The starting design was a 117-residue nanobody, modelled with its three binding loops (CDRs) and part of its framework against a largely acidic face of a TfoX N-terminal domain-containing protein from Nitrosomonadales.

Target sequence: MSSTHNEFVDYVVGLMADWAAVSARRMFGGYGLYREGLMFALVADDELFFKTDAGNVTHFERAGSRPFVYQSQTRTVQMSYWSAPESSLESPAEMSAWCQSAYGAALRALAAKAGKPAKGKHK

Starting design: QWQLVESGGGLVQAGGSLRLSCTASGFDISNVRLGWYRQTAGNEREWVAFIGPRGFTLYADSVKGRFTISRDNAKNTVYLQMNSLKPEDTAVYYCAARHRNETGRSWGQGTPVTVSS

Modelled complex:
Amino acid sequence: MSSTHNEFVDYVVGLMADWAAVSARRMFGGYGLYREGLMFALVADDELFFKTDAGNVTHFERAGSRPFVYQSQTRTVQMSYWSAPESSLESPAEMSAWCQSAYGAALRALAAKAGKPAKGKHK
Amino acid sequence: QWQLVESGGGLVQAGGSLRLSCTASGFDISNVRLGWYRQTAGNEREWVAFIGPRGFTLYADSVKGRFTISRDNAKNTVYLQMNSLKPEDTAVYYCAARHRNETGRSWGQGTPVTVSS
């Protein structure tokens, strides 16, 4: 009987536990990873990807990461997620730092959608 | 052309051992994450183990303590030592390489393992 969760996903979520309680939700082609209901990462084809934006993507580029590309039967879509650096899988401290970077991007996206400026805009 | 070729599969009695090998050609495995997967008929491929370029290893819970993944970069080869085999380990075993600068993975053709009771 197959599991509803992938064992690689279980490992990744376990490694993230020092940073936050993370839940995984099955999605087409993989899993979304959520903190407090906000998606900050995904797993596709047993590879971890973190959410990026203009504020953090250069850090991923310097680490040698590549963007996530979703392929459907009709098109290829590049999403704002970039592959996790290999070192993040080896260390809870490194995993936590990259998770915080991705979660920051997710929070910025959420703030922009809500129509409110980030708290730092008043400075 | 990038290729991975598995060997070492076969028929073994429960409790026995096998060592699978996977040799890469067309690329150097030194900076590559390597893995083993297995597949039974009608099911998706199931991850078994990973080994990183610096040697960290990670195992599925179903094989922890029984299987050991290792690499020999000089021979461009990754291994899976499978001990204390159980009938539920019966599958076709595939090795895979995750290339750092490429989308997707390179796969071998698979090597069948049958564990009889």

All structures and changes in binding were computed, and none was checked by measurement. Residues were numbered sequentially along each chain, not by an antibody scheme.

Binder Arg33, Tyr37, Arg98 and Arg105 engaged the target's Asp45, Asp46 and Glu47. Binder Trp47, Phe50 and Leu58 covered the target helix bearing Glu7, Phe8 and Tyr11, while Pro53 and Phe56 of CDR2 lay against the target's helical Glu86, Leu89 and Glu90. This design served as the current lead until another surpassed it.

According to the prediction, arginine 33 to lysine with glycine 52 to histidine made the binder far worse at holding the target. In CDR1, Arg33 had hydrogen-bonded to the target's Asp46 backbone and rested against its Glu86; Gly52 in CDR2 had no steady contact. The design had no reliable pose, although the shorter lysine may have fallen short of that backbone.

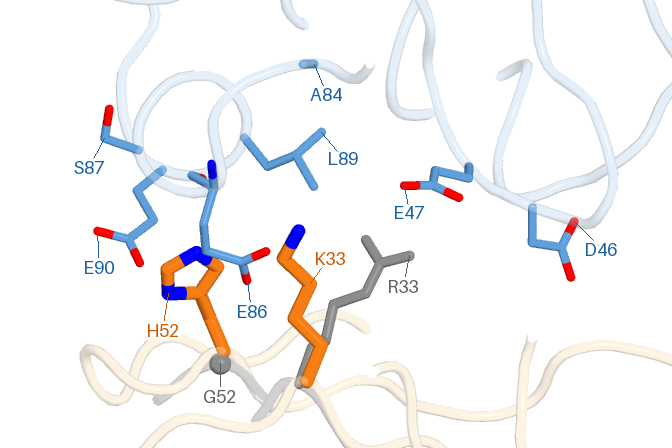
Arginine 33 to lysine and glycine 52 to histidine, overlaid on the earlier pose near target Asp46 and Glu86, with old side chains gray, new ones orange and target residues blue. Throughout, dashed lines are the polar contacts of just the one model drawn; the text follows the consensus of the predictions, so the two can differ.

With arginine 33 to tyrosine and phenylalanine 56 to arginine, recognition was expected to deteriorate sharply. The binder could not be placed with confidence. Losing a cation beside target Asp46, or an aromatic ring against target Leu89 and Glu90, could have been responsible.

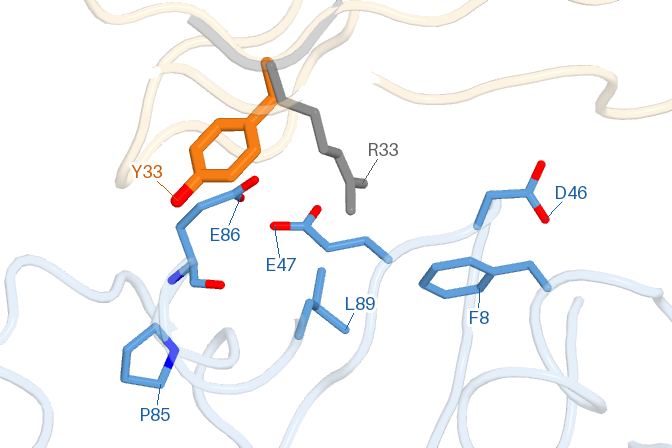
Arginine 33 to tyrosine, overlaid on the earlier pose near target Asp46 and Glu86.

Proline 53 to valine was examined with threonine 103 to proline, and the predicted call was little change. Val53 only grazed target Glu86, where proline had nestled, and CDR3 position 103 brushed target Arg66 either way. Neither edit was kept.

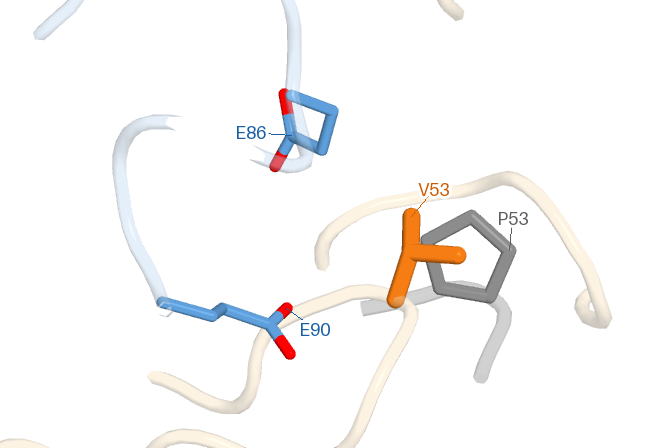
Proline 53 to valine, near target Glu86 and Glu90.

Phenylalanine 50 to arginine with arginine 100 to histidine amounted to a neutral change in predicted binding and was not retained. Arg50 in CDR2 still lay against target Phe8, adding a hydrogen bond to the target's Asp46 backbone and a salt bridge to its Glu86. However, binder Arg33 exchanged its own bond to that backbone for a salt bridge with target Glu47, and binder Phe56 left target Leu89, so gains and losses may have cancelled. In CDR3, His100 lost faint contacts with target Gly64 and Arg66.

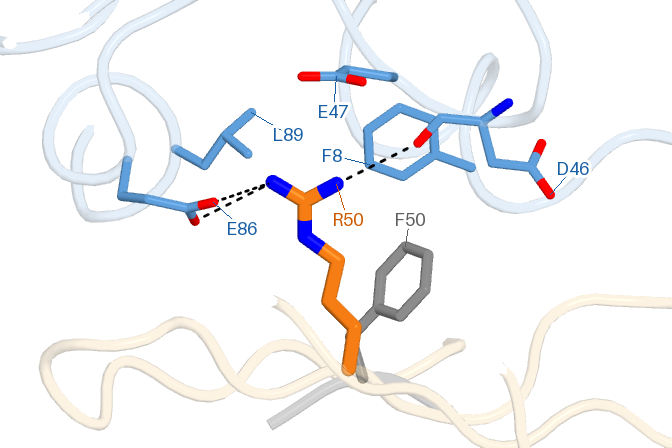
Phenylalanine 50 to arginine, near target Phe8, Asp46 and Glu86.

Leucine 58 to aspartate with arginine 100 to threonine meant, in short, that far worse binding was predicted. No dependable pose emerged. Binder Arg100 had been peripheral, whereas Leu58 had covered target Phe8 and Tyr11, where burying a carboxylate would plausibly be costly.

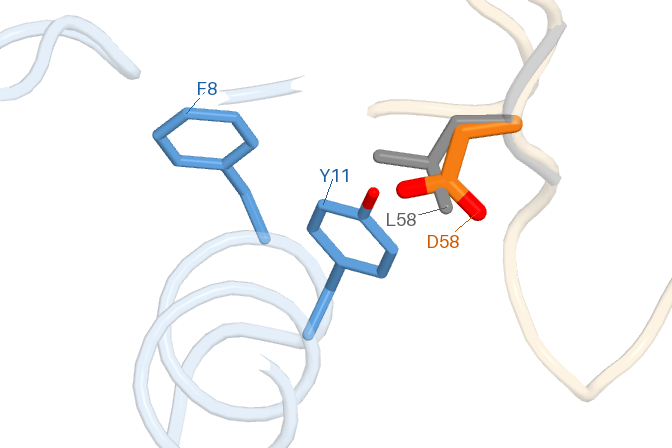
Leucine 58 to aspartate, overlaid on the earlier pose near target Phe8 and Tyr11.

Next came glycine 52 to lysine with arginine 98 to aspartate, which hurt modelled binding. In CDR3, Arg98 had formed a salt bridge with target Glu47 and a hydrogen bond to the target's Asp45 backbone. Aspartate might have been repelled there, but the pose was uncertain and the added lysine could also have mattered.

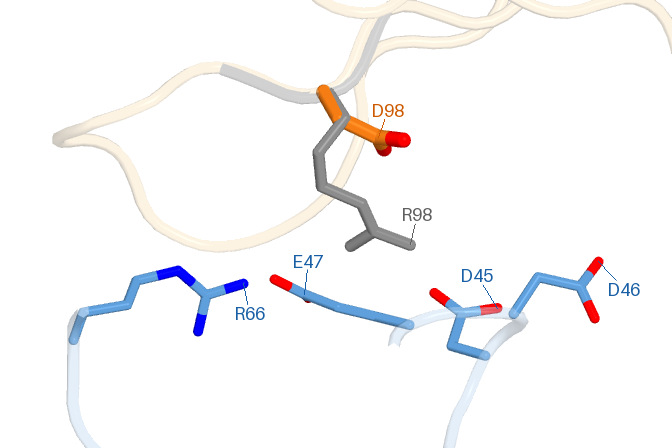
Arginine 98 to aspartate, overlaid on the earlier pose near target Asp45 and Glu47.

By the prediction, leucine 58 to threonine with arginine 98 to glutamate left the binder far less able to hold the target. No convincing placement was found. The pair presumably reduced hydrophobic cover of target Phe8 and Tyr11 while again setting an acid against target Glu47.

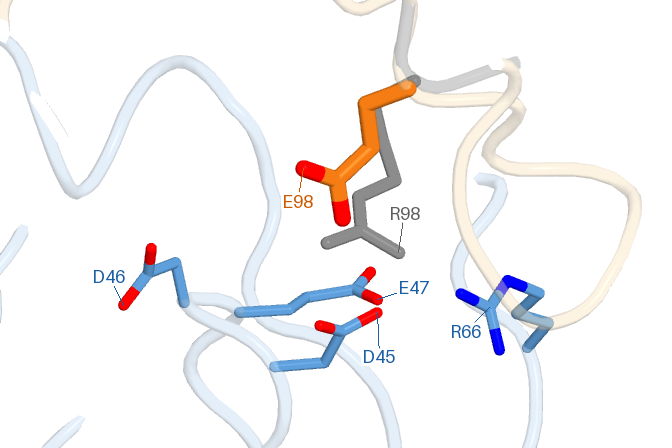
Arginine 98 to glutamate, overlaid on the earlier pose near target Asp45 and Glu47.

After phenylalanine 50 to leucine and arginine 105 to asparagine, recognition was expected to deteriorate. Binder Phe50 had met target Phe8, and Arg105 in CDR3 had held target Asp45 through a salt bridge and a hydrogen bond to its backbone. The new pose was unresolved, but losing either the ring or the charge was a plausible cause.

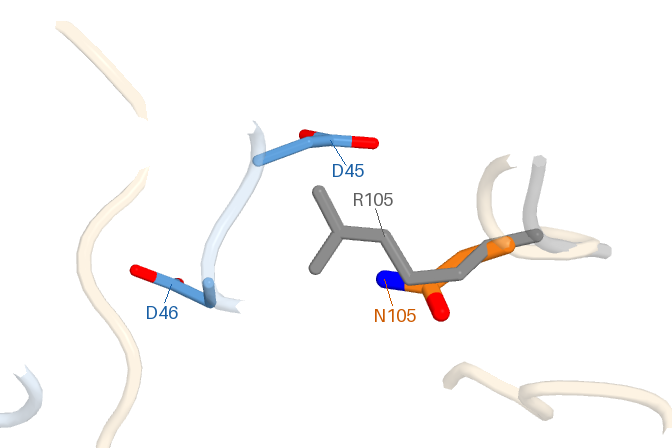
Arginine 105 to asparagine, overlaid on the earlier pose near target Asp45 and Asp46.

For phenylalanine 56 to leucine with arginine 98 to serine, the predicted call was reduced binding. Serine could not reproduce the salt bridge to target Glu47, and leucine offered less surface to target Leu89 and Glu90. Without a trustworthy pose, both explanations remained conjecture.

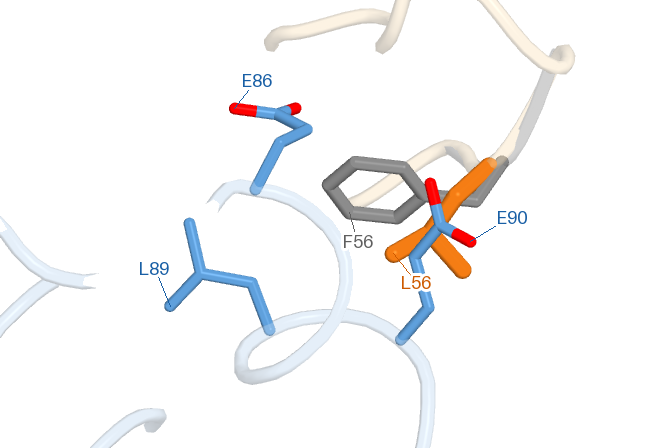
Phenylalanine 56 to leucine, overlaid on the earlier pose near target Leu89 and Glu90.

Arginine 54 to tryptophan with phenylalanine 56 to methionine was, in summary, a predicted setback. Binder Arg54 had only skimmed target Glu90, against which Phe56 had rested. The design found no settled position, perhaps because CDR2 lost both a favorable charge and the flat ring at position 56.

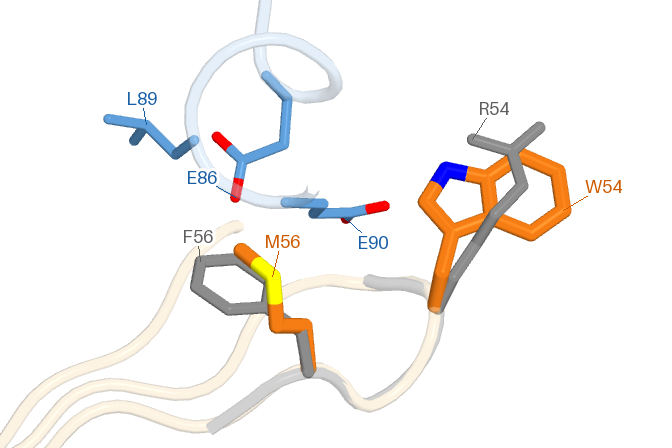
Arginine 54 to tryptophan and phenylalanine 56 to methionine, overlaid on the earlier pose near target Leu89 and Glu90.

Put briefly, arginine 54 to alanine with threonine 103 to alanine gave much worse predicted binding. The original side chains had made only glancing contact with target Glu90 and Arg66, respectively, and no reliable new pose was obtained. These contacts did not explain so large a loss.

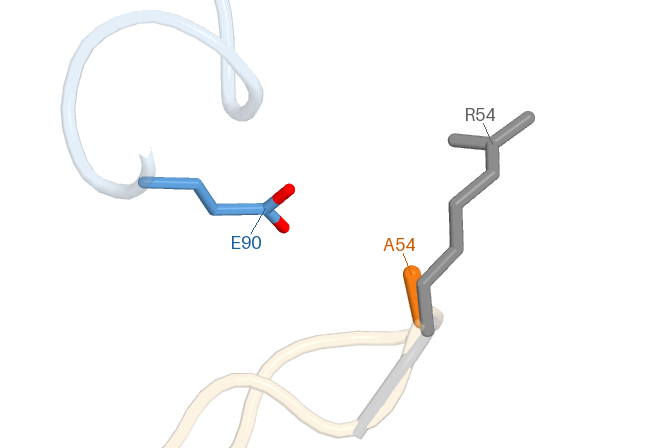
Arginine 54 to alanine, overlaid on the earlier pose near target Glu90.

The following design combined glycine 52 to leucine with arginine 100 to glutamate, which greatly helped modelled binding. Leu52 pressed against target Glu86, apparently filling space that glycine had left empty, while Glu100 remained marginal to target Gly64 and Arg66. The binder's Ser62 backbone gained a hydrogen bond to target Glu7, although Phe56 lost target Leu89 and Arg105 lost its bond to the target's Asp45 backbone. Histidine and lysine at position 52 may have fitted less well, but each had accompanied the loss of an interface arginine. Neither new edit was tested alone, and both entered the current lead.

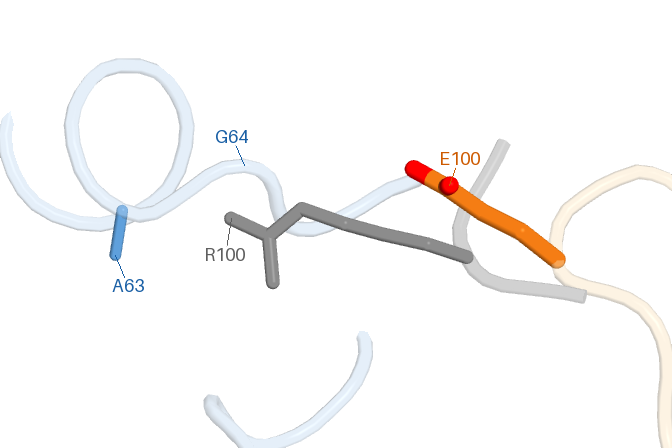
Arginine 100 to glutamate, near target Ala63 and Gly64.

According to the prediction, phenylalanine 56 to valine with threonine 103 to proline made the binder far worse than this new lead at holding the target. Val56 kept contact with target Glu90 and reached target Tyr11, the backbone of binder residues 54 to 56 bonded to Glu90, and position 103 went from grazing target Asp45 to resting on target Arg66. However, framework Tyr37 lost its hydrogen bond and packing with target Asp46, suggesting a shift that cost more than it gained.

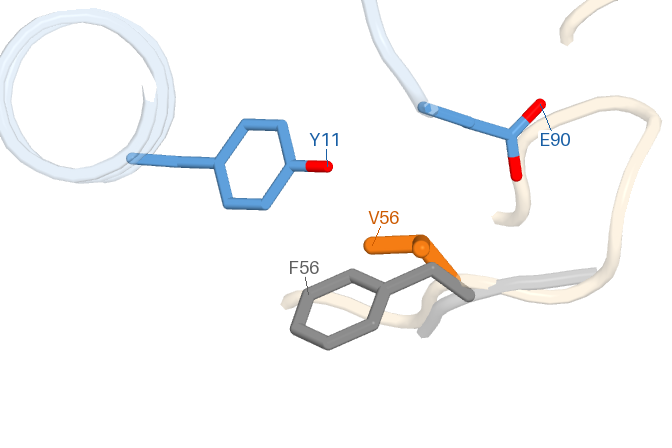
Phenylalanine 56 to valine near target Tyr11 and Glu90, with the old binder overlaid on the new pose.

With arginine 54 to tyrosine and phenylalanine 56 to tyrosine, recognition was expected to deteriorate greatly. In the current lead, Arg54 formed salt bridges with target Glu86 and Glu90, whereas Tyr54 made no lasting contact. Tyr56 stayed against Glu90 and added a hydrogen bond to its backbone, so the lost bridges seemed the likelier cause.

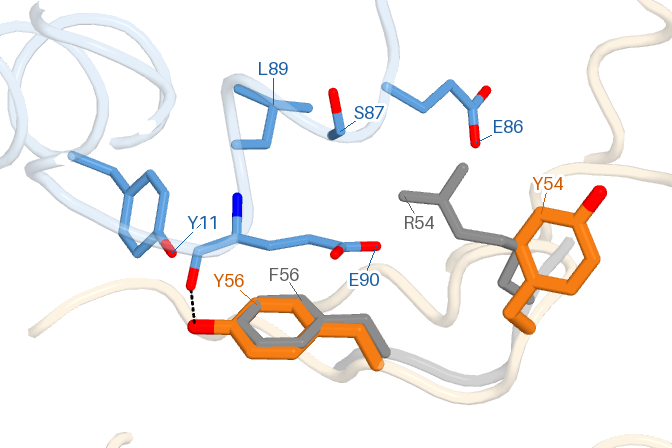
Arginine 54 to tyrosine and phenylalanine 56 to tyrosine, near target Glu86 and Glu90.

Proline 53 to arginine was examined with leucine 58 to isoleucine, and the predicted call was enhanced binding. Arg53 preserved the packing against target Glu86 and added a salt bridge and a backbone hydrogen bond, both unavailable to proline, which lacks a charge and an amide hydrogen. Ile58 met target Tyr11 as leucine had. The new bonds offered a plausible explanation, though the edits were not separated, and this design became the current lead.

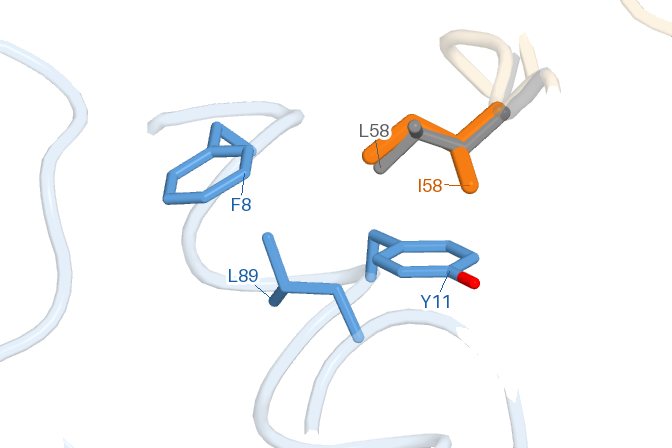
Leucine 58 to isoleucine, near target Phe8 and Tyr11.

Glutamate 100 to glutamine with asparagine 101 to serine amounted to a predicted neutral change. Where Glu100 had merely brushed target Arg66, Gln100 bonded to it through its own backbone and also hydrogen-bonded to the target's Gly64 backbone. Position 101, previously without steady contact, grazed Arg66. These polar contacts may simply have replaced bonds to water, and the edits were not kept.

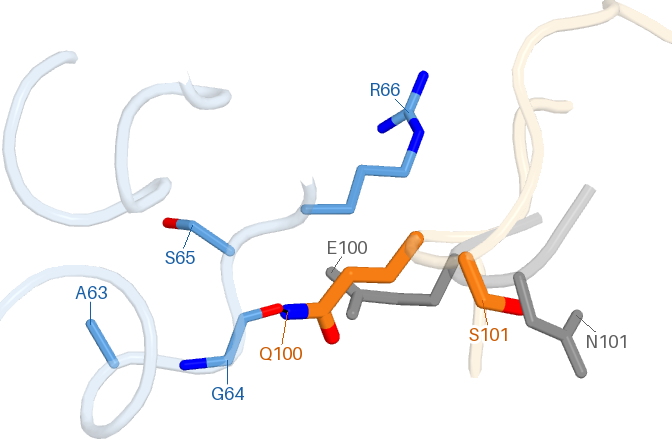
Glutamate 100 to glutamine and asparagine 101 to serine, near target Gly64 and Arg66.

The best design therefore carried glycine 52 to leucine, proline 53 to arginine, leucine 58 to isoleucine and arginine 100 to glutamate. It had a confidently modelled interface and was predicted to bind far better than the start.

Final design: QWQLVESGGGLVQAGGSLRLSCTASGFDISNVRLGWYRQTAGNEREWVAFILRRGFTIYADSVKGRFTISRDNAKNTVYLQMNSLKPEDTAVYYCAARHENETGRSWGQGTPVTVSS

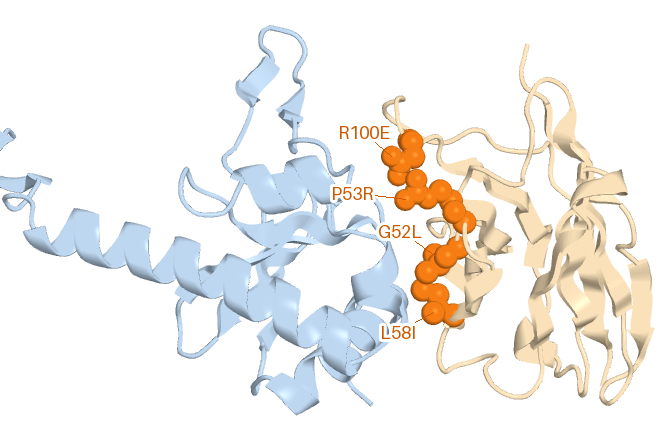
The final complex, with the target pale blue, the binder pale orange and the altered side chains as orange spheres.

Overall, the predictions favored a binder that met the target's acids with arginines: at positions 53 and 54 for Glu86 and Glu90, and at 98 and 105 for Asp45 to Glu47, where binder Tyr37 added a hydrogen bond. They also favored hydrophobic side chains against the helices, with binder Leu52 on target Glu86, Leu89 and Glu90, binder Phe56 on Glu90, and binder Trp47, Phe50 and Ile58 over target Phe8 and Tyr11. Binder position 100 tolerated several chemistries. Although the edits always came in pairs, the predictions argued against replacing binder Arg33, Arg54, Phe56, Arg98 or Arg105, and against a polar or acidic side chain at position 58.